Side-chain replacements in a nanobody designed against FtsQ

The target was cell division protein FtsQ from Hymenobacteraceae, possibly a single domain: MLTRNGVQPLIGTKKGEIDLKRLEMRIKSHKFVREAQVSRDLEGNINVFIQQNRPIARVLSATKDVYLDEEGNQLPLSQLYTAHVIPVTIDAALTSGTKTFFQDSVGVPYLHLLKFIEKDPFWGAQLAHMHIDGKGKVSFLTQVGDQQIEIGKPARFEEKLRKLFIFYREVLPVTGWEKYSRLNVEYKDQIICE

The starting nanobody, numbered sequentially rather than by an antibody scheme: EVQLLESGGGEVQPGGSLRLSCAASGFTIRGYFMSWYRQAPGKQREWVSVIRSATQTLYAESVKGRFTISRDNAKNTLYLQMSSLRAEDTAVYYCTSVSRSASWSSGGGDYWGQGTLVTVKP

All structures and effects on binding here were computed predictions, not measurements.

The first trial, S53Y in CDR2, was predicted to impair binding severely. Ser53 had only grazed target Asp146, whereas tyrosine packed against it, and contacts elsewhere shifted. The ring may have been too bulky there. The starting design remained the running best.

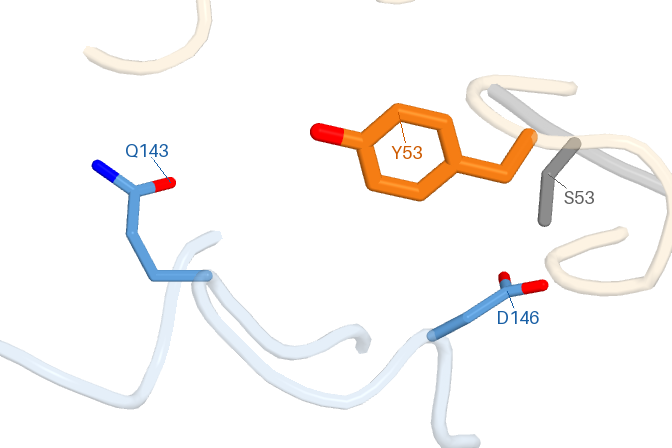
S53Y beside target Gln143 and Asp146, with the old side chain gray, the new one orange and target residues blue. In every panel, a dashed line is a polar contact in that particular model; some don't hold up in repeat predictions, and the text doesn't count them.

S101D+A102G+S103G+W104L in CDR3 scored level with the running best and was not kept. Binder Trp104 had rested against target Tyr81, while leucine found no steady partner. The other three positions had only brushed the target, so this stretch apparently contributed little.

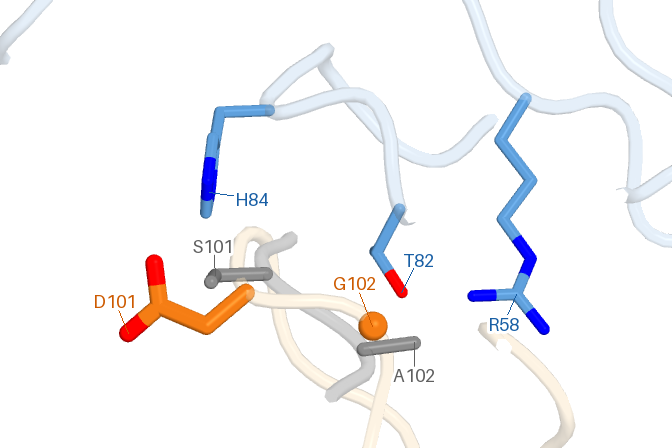
S101D and A102G with target Arg58, Thr82 and His84.

R52K in CDR2 was predicted to improve binding and was carried forward. Arginine had hydrogen-bonded to the backbone of target Gln143; lysine reached the backbones of Thr142 and Gly145 as well. Its compact ammonium group probably fitted this loop's carbonyls better. Binder Arg45 also gained a salt bridge to target Asp65.

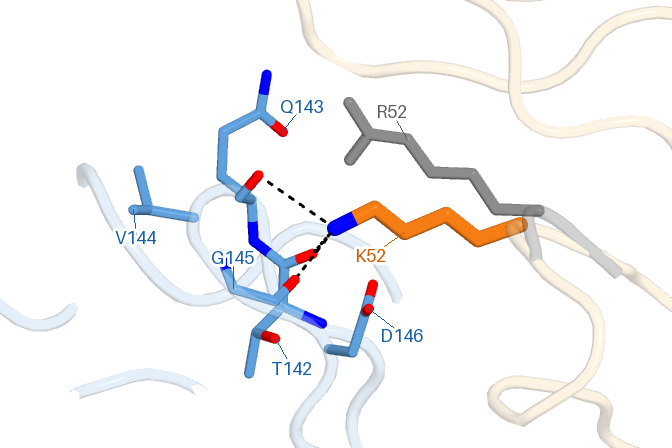
R52K beside target residues Thr142 through Asp146.

At the same position, K52L was predicted to destabilize the complex greatly. The nanobody could no longer be placed reliably. Leucine's side chain cannot donate hydrogen bonds, so losing lysine's links to the target backbone was a likely cause.

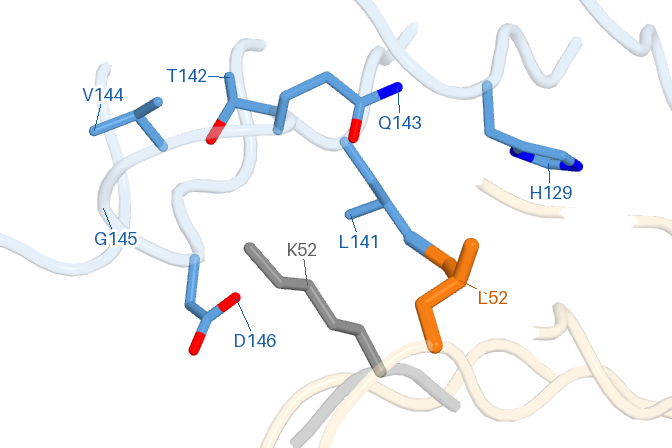
K52L with target His129 and Leu141 through Asp146.

A54P in CDR2 left predicted binding essentially unchanged and was not adopted. Neither residue made steady contact with the target. Binder Tyr37 and Val98 lost their contacts with target Leu60, evidently at little cost.

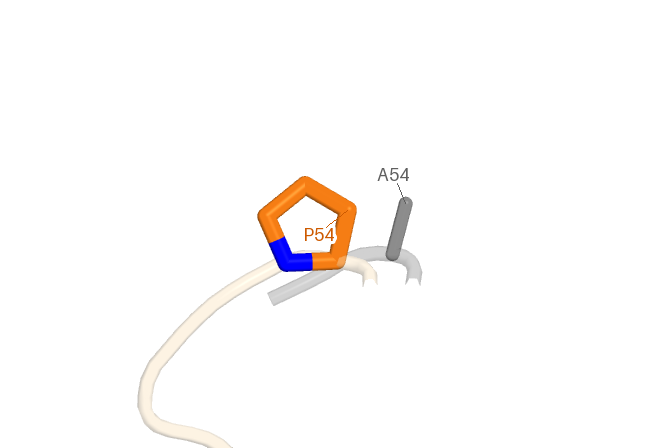
A54P, with no target residue near enough to draw.

Next door, S53R scored far below the running best. Serine's light touch on target Asp146 gave way to a complex too uncertain to interpret. As with tyrosine, size may have been the problem.

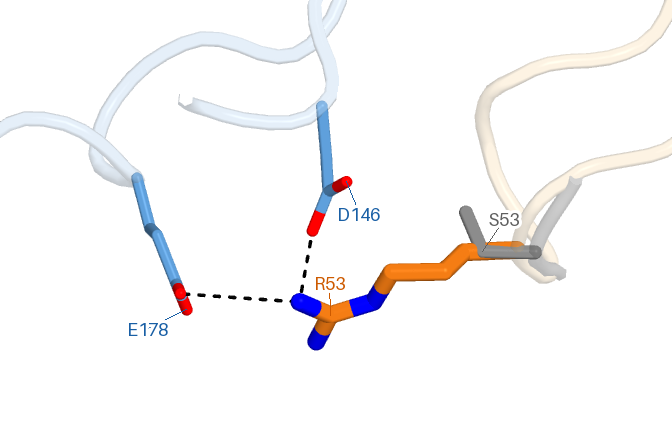
S53R with target Asp146 and Glu178.

With R100N in CDR3, the nanobody was predicted to bind worse. Arginine had lain against target Val85, Ile86 and Ala128 while hydrogen-bonding to the backbones of Gly124 and Leu127. Asparagine offered only a bond from its own backbone to target Gln143, and was presumably too short to do either of arginine's jobs.

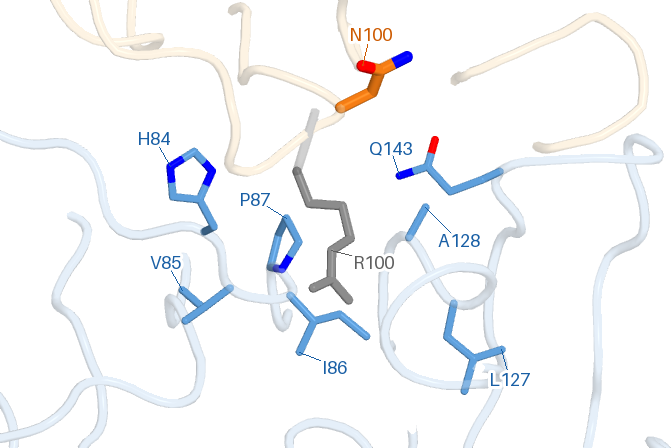
R100N with target His84 through Pro87, Leu127, Ala128 and Gln143.

V98A, also in CDR3, was predicted to impair binding. Valine had packed against target Leu60 and Pro87, whereas alanine held no steady contact, and binder Lys52 lost its bond to target Thr142. This nonpolar patch seemed to favor more side chain than a methyl group.

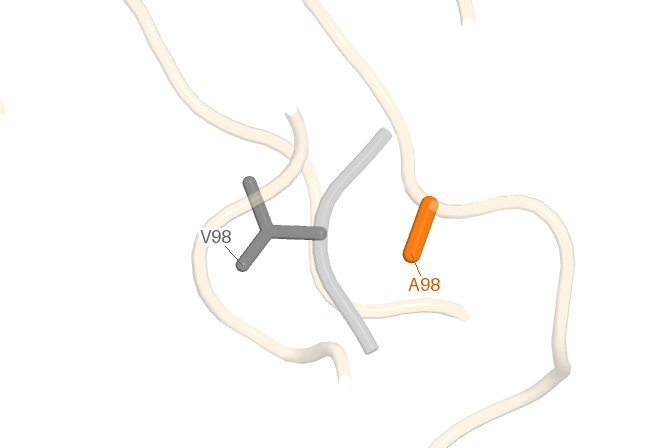
V98A, with the old binder laid onto the new pose and no target residue near enough to draw.

F33Y+L58Q+G108K+G109L, spanning all three CDRs, was predicted to destabilize the complex severely. No trustworthy arrangement emerged. Binder Phe33 had covered target Ala128 and Leu141, and binder Leu58 had covered target His129, His131 and Leu141; the glycines had no steady partners. Added polarity may have spoiled that packing, but no single replacement could be blamed.

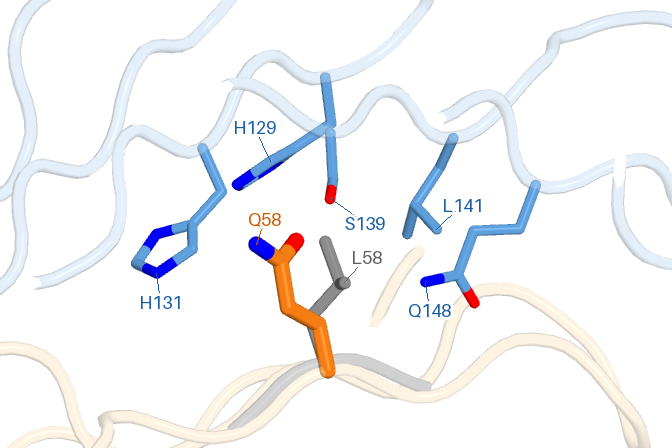
L58Q, laid onto the earlier design's pose, with target His129, His131, Ser139, Leu141 and Gln148.

The CDR3 replacement S99Y scored below the running best. Serine had skimmed target Pro87, and tyrosine found no lasting contact. Binder Tyr37 and Arg45 lost their bonds to target Leu60 and Asp65, though these changes did not clearly explain the result.

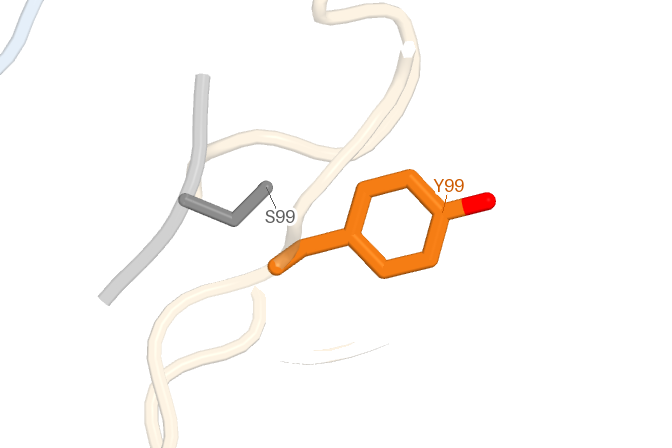
S99Y, with no target residue close enough to show.

F33I+A102G+W104G+D110H, in CDR1 and CDR3, was predicted to stabilize the complex and became the running best. Ile33 kept target Ala128 and exchanged Leu141 for His129. His110 gave up aspartate's salt bridge to target Arg58, but packed against Leu60 and Asp65 and hydrogen-bonded to the latter. Positions 102 and 104 had little or no contact before or after. Removing a negative charge near target Asp65 may have helped, although the trial did not separate the replacements.

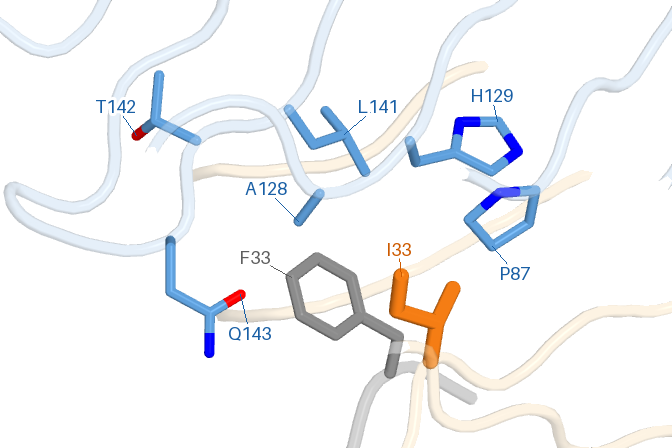
F33I with target Pro87, Ala128, His129 and Leu141 through Gln143.

T55R in CDR2 was predicted to improve binding and was retained. Threonine had touched target Ser181 and bonded to the backbone of Asp146. Arginine packed against both and hydrogen-bonded to the backbones of target Glu178 and Tyr180, while its own backbone bonded to Gln148. Its reach and positive charge plausibly suited these acidic loops.

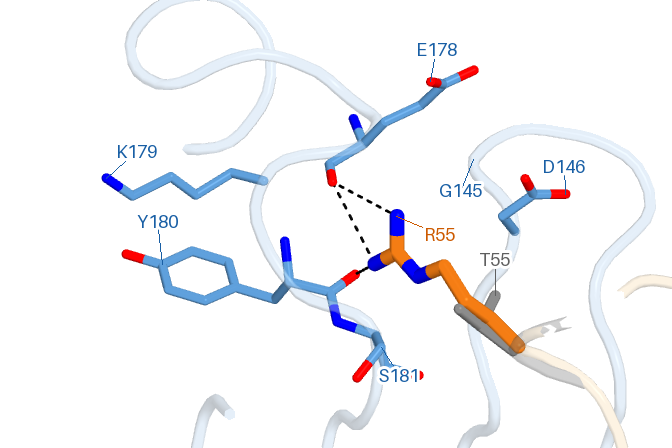
T55R with target Gly145, Asp146 and Glu178 through Ser181.

Reversing that charge with R55E gave a design predicted to bind worse. Glutamate kept only the packing against target Ser181. Its carboxylate cannot donate hydrogen bonds to backbone carbonyls, and target Asp146 and Glu178 may have repelled it.

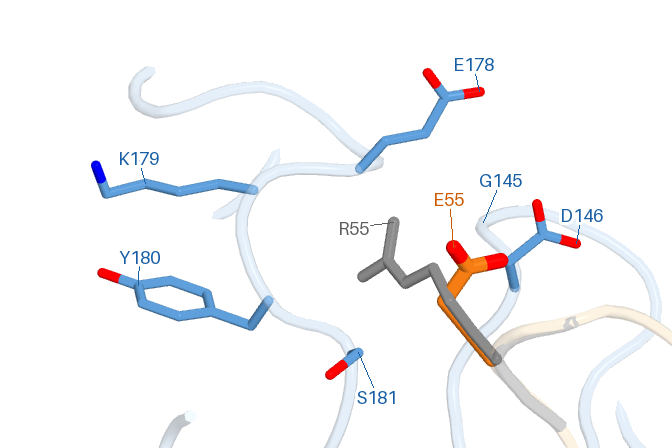
R55E with target Gly145, Asp146 and Glu178 through Ser181.

H110N in CDR3 scored about the same as the running best, so histidine stayed. Asparagine preserved the hydrogen bond to target Asp65, but lost histidine's packing and a bond it had by then formed to target Arg58. A neutral polar partner for Asp65 may have been sufficient.

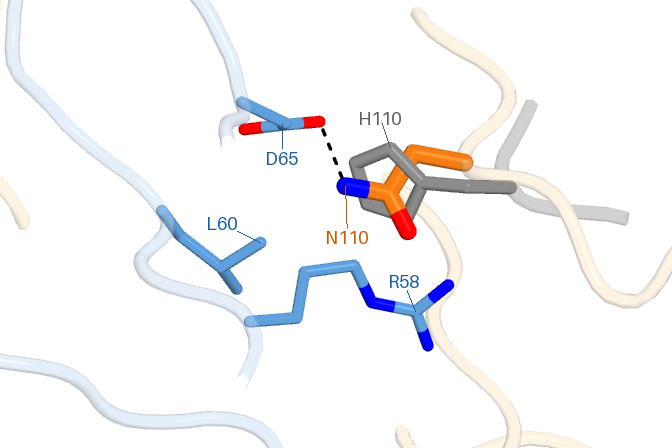
H110N with target Arg58, Leu60 and Asp65.

G102H in CDR3 was predicted neither to improve nor to impair binding, and was set aside. Glycine had grazed target His84, and histidine added only a glancing contact with Thr82, consistent with a position at the rim of the interface.

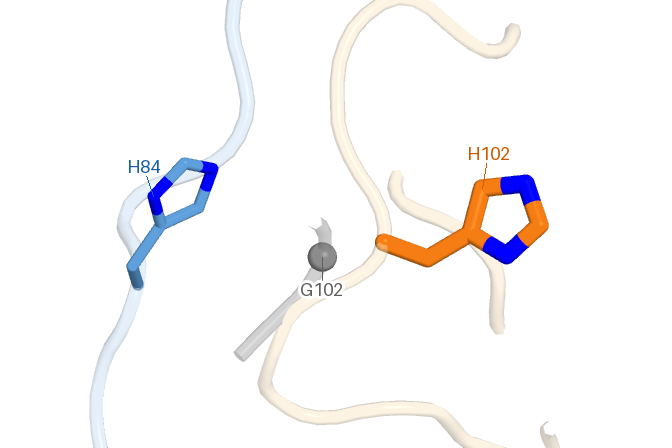
G102H beside target His84.

Back in CDR2, R55P was predicted to destabilize the complex greatly. Arginine's hydrogen bonds disappeared, leaving faint contacts with target Asp146, Gln148 and Ser181. Proline lacks both the long side chain and a backbone NH, and its ring may also have strained the binder loop.

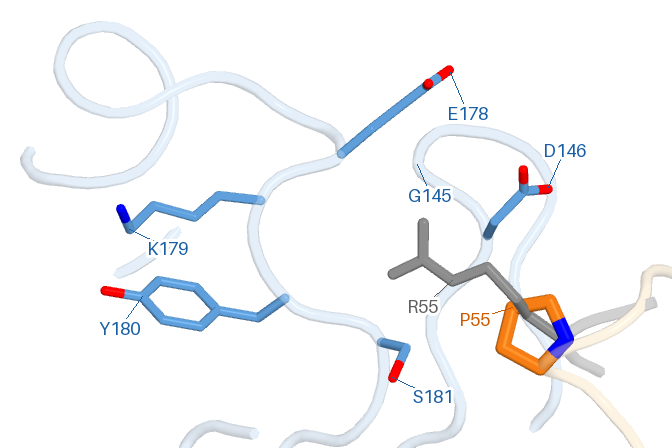
R55P with target Gly145, Asp146 and Glu178 through Ser181.

With S101E in CDR3, the design was predicted to bind about as well, and serine was kept. Serine had brushed target His84 and Gln143, and glutamate brushed only His84. The added charge apparently had little to interact with.

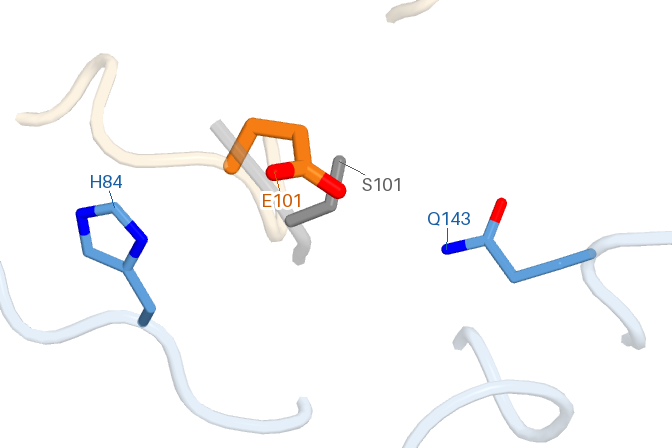
S101E with target His84 and Gln143.

S53R, tried again on the updated running best, scored below it. In place of serine's slight contact, arginine formed a salt bridge with target Asp146. However, binder Lys52 lost its bonds to target Thr142 and Gln143, and binder Arg45 lost a backbone bond to target Ala62. The new charge pair probably did not repay that disruption.

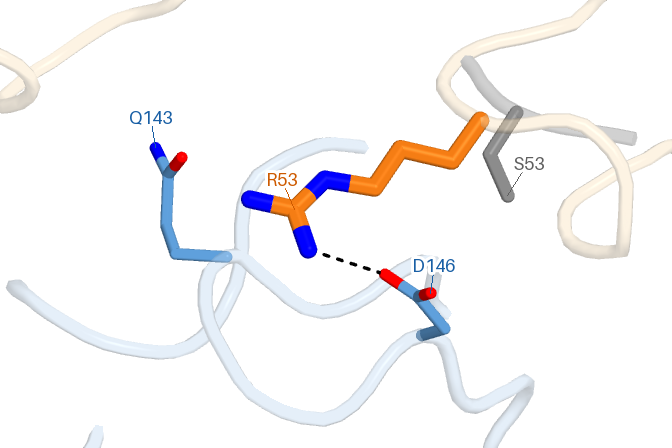
S53R with target Gln143 and Asp146.

The overall best carried F33I+R52K+T55R+A102G+W104G+D110H and was predicted to bind far better than the start, with a confidently modelled interface: EVQLLESGGGEVQPGGSLRLSCAASGFTIRGYIMSWYRQAPGKQREWVSVIKSARQTLYAESVKGRFTISRDNAKNTLYLQMSSLRAEDTAVYYCTSVSRSGSGSSGGGHYWGQGTLVTVKP

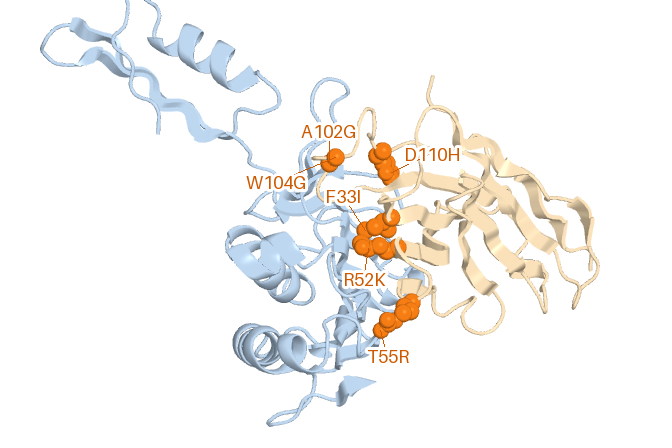
The final complex, with the target pale blue, the binder pale orange and side chains that differ from the start as orange spheres.

The predictions favored a binder that supplied hydrogen bonds to FtsQ's backbone from long, positively charged side chains: Lys52 to target Thr142 and Gln143, Arg55 to target Glu178 and Tyr180, and Arg100 to target Gly124 and Leu127. They also favored nonpolar Val98 against target Leu60 and Pro87, and accepted histidine or asparagine at binder position 110, facing target Asp65. Binder Ile33 and Leu58 covered the target strands around His129, though those positions were changed only in groups. Binder Trp47 and Gln56 also carried the interface but were never varied.

The predictions argued against bulky residues at binder positions 53 and 99, leucine at 52, glutamate or proline at 55, and shorter side chains at 98 and 100. Binder positions 54 and 101 through 104 tolerated the replacements tried, with no sign of a predicted gain of their own.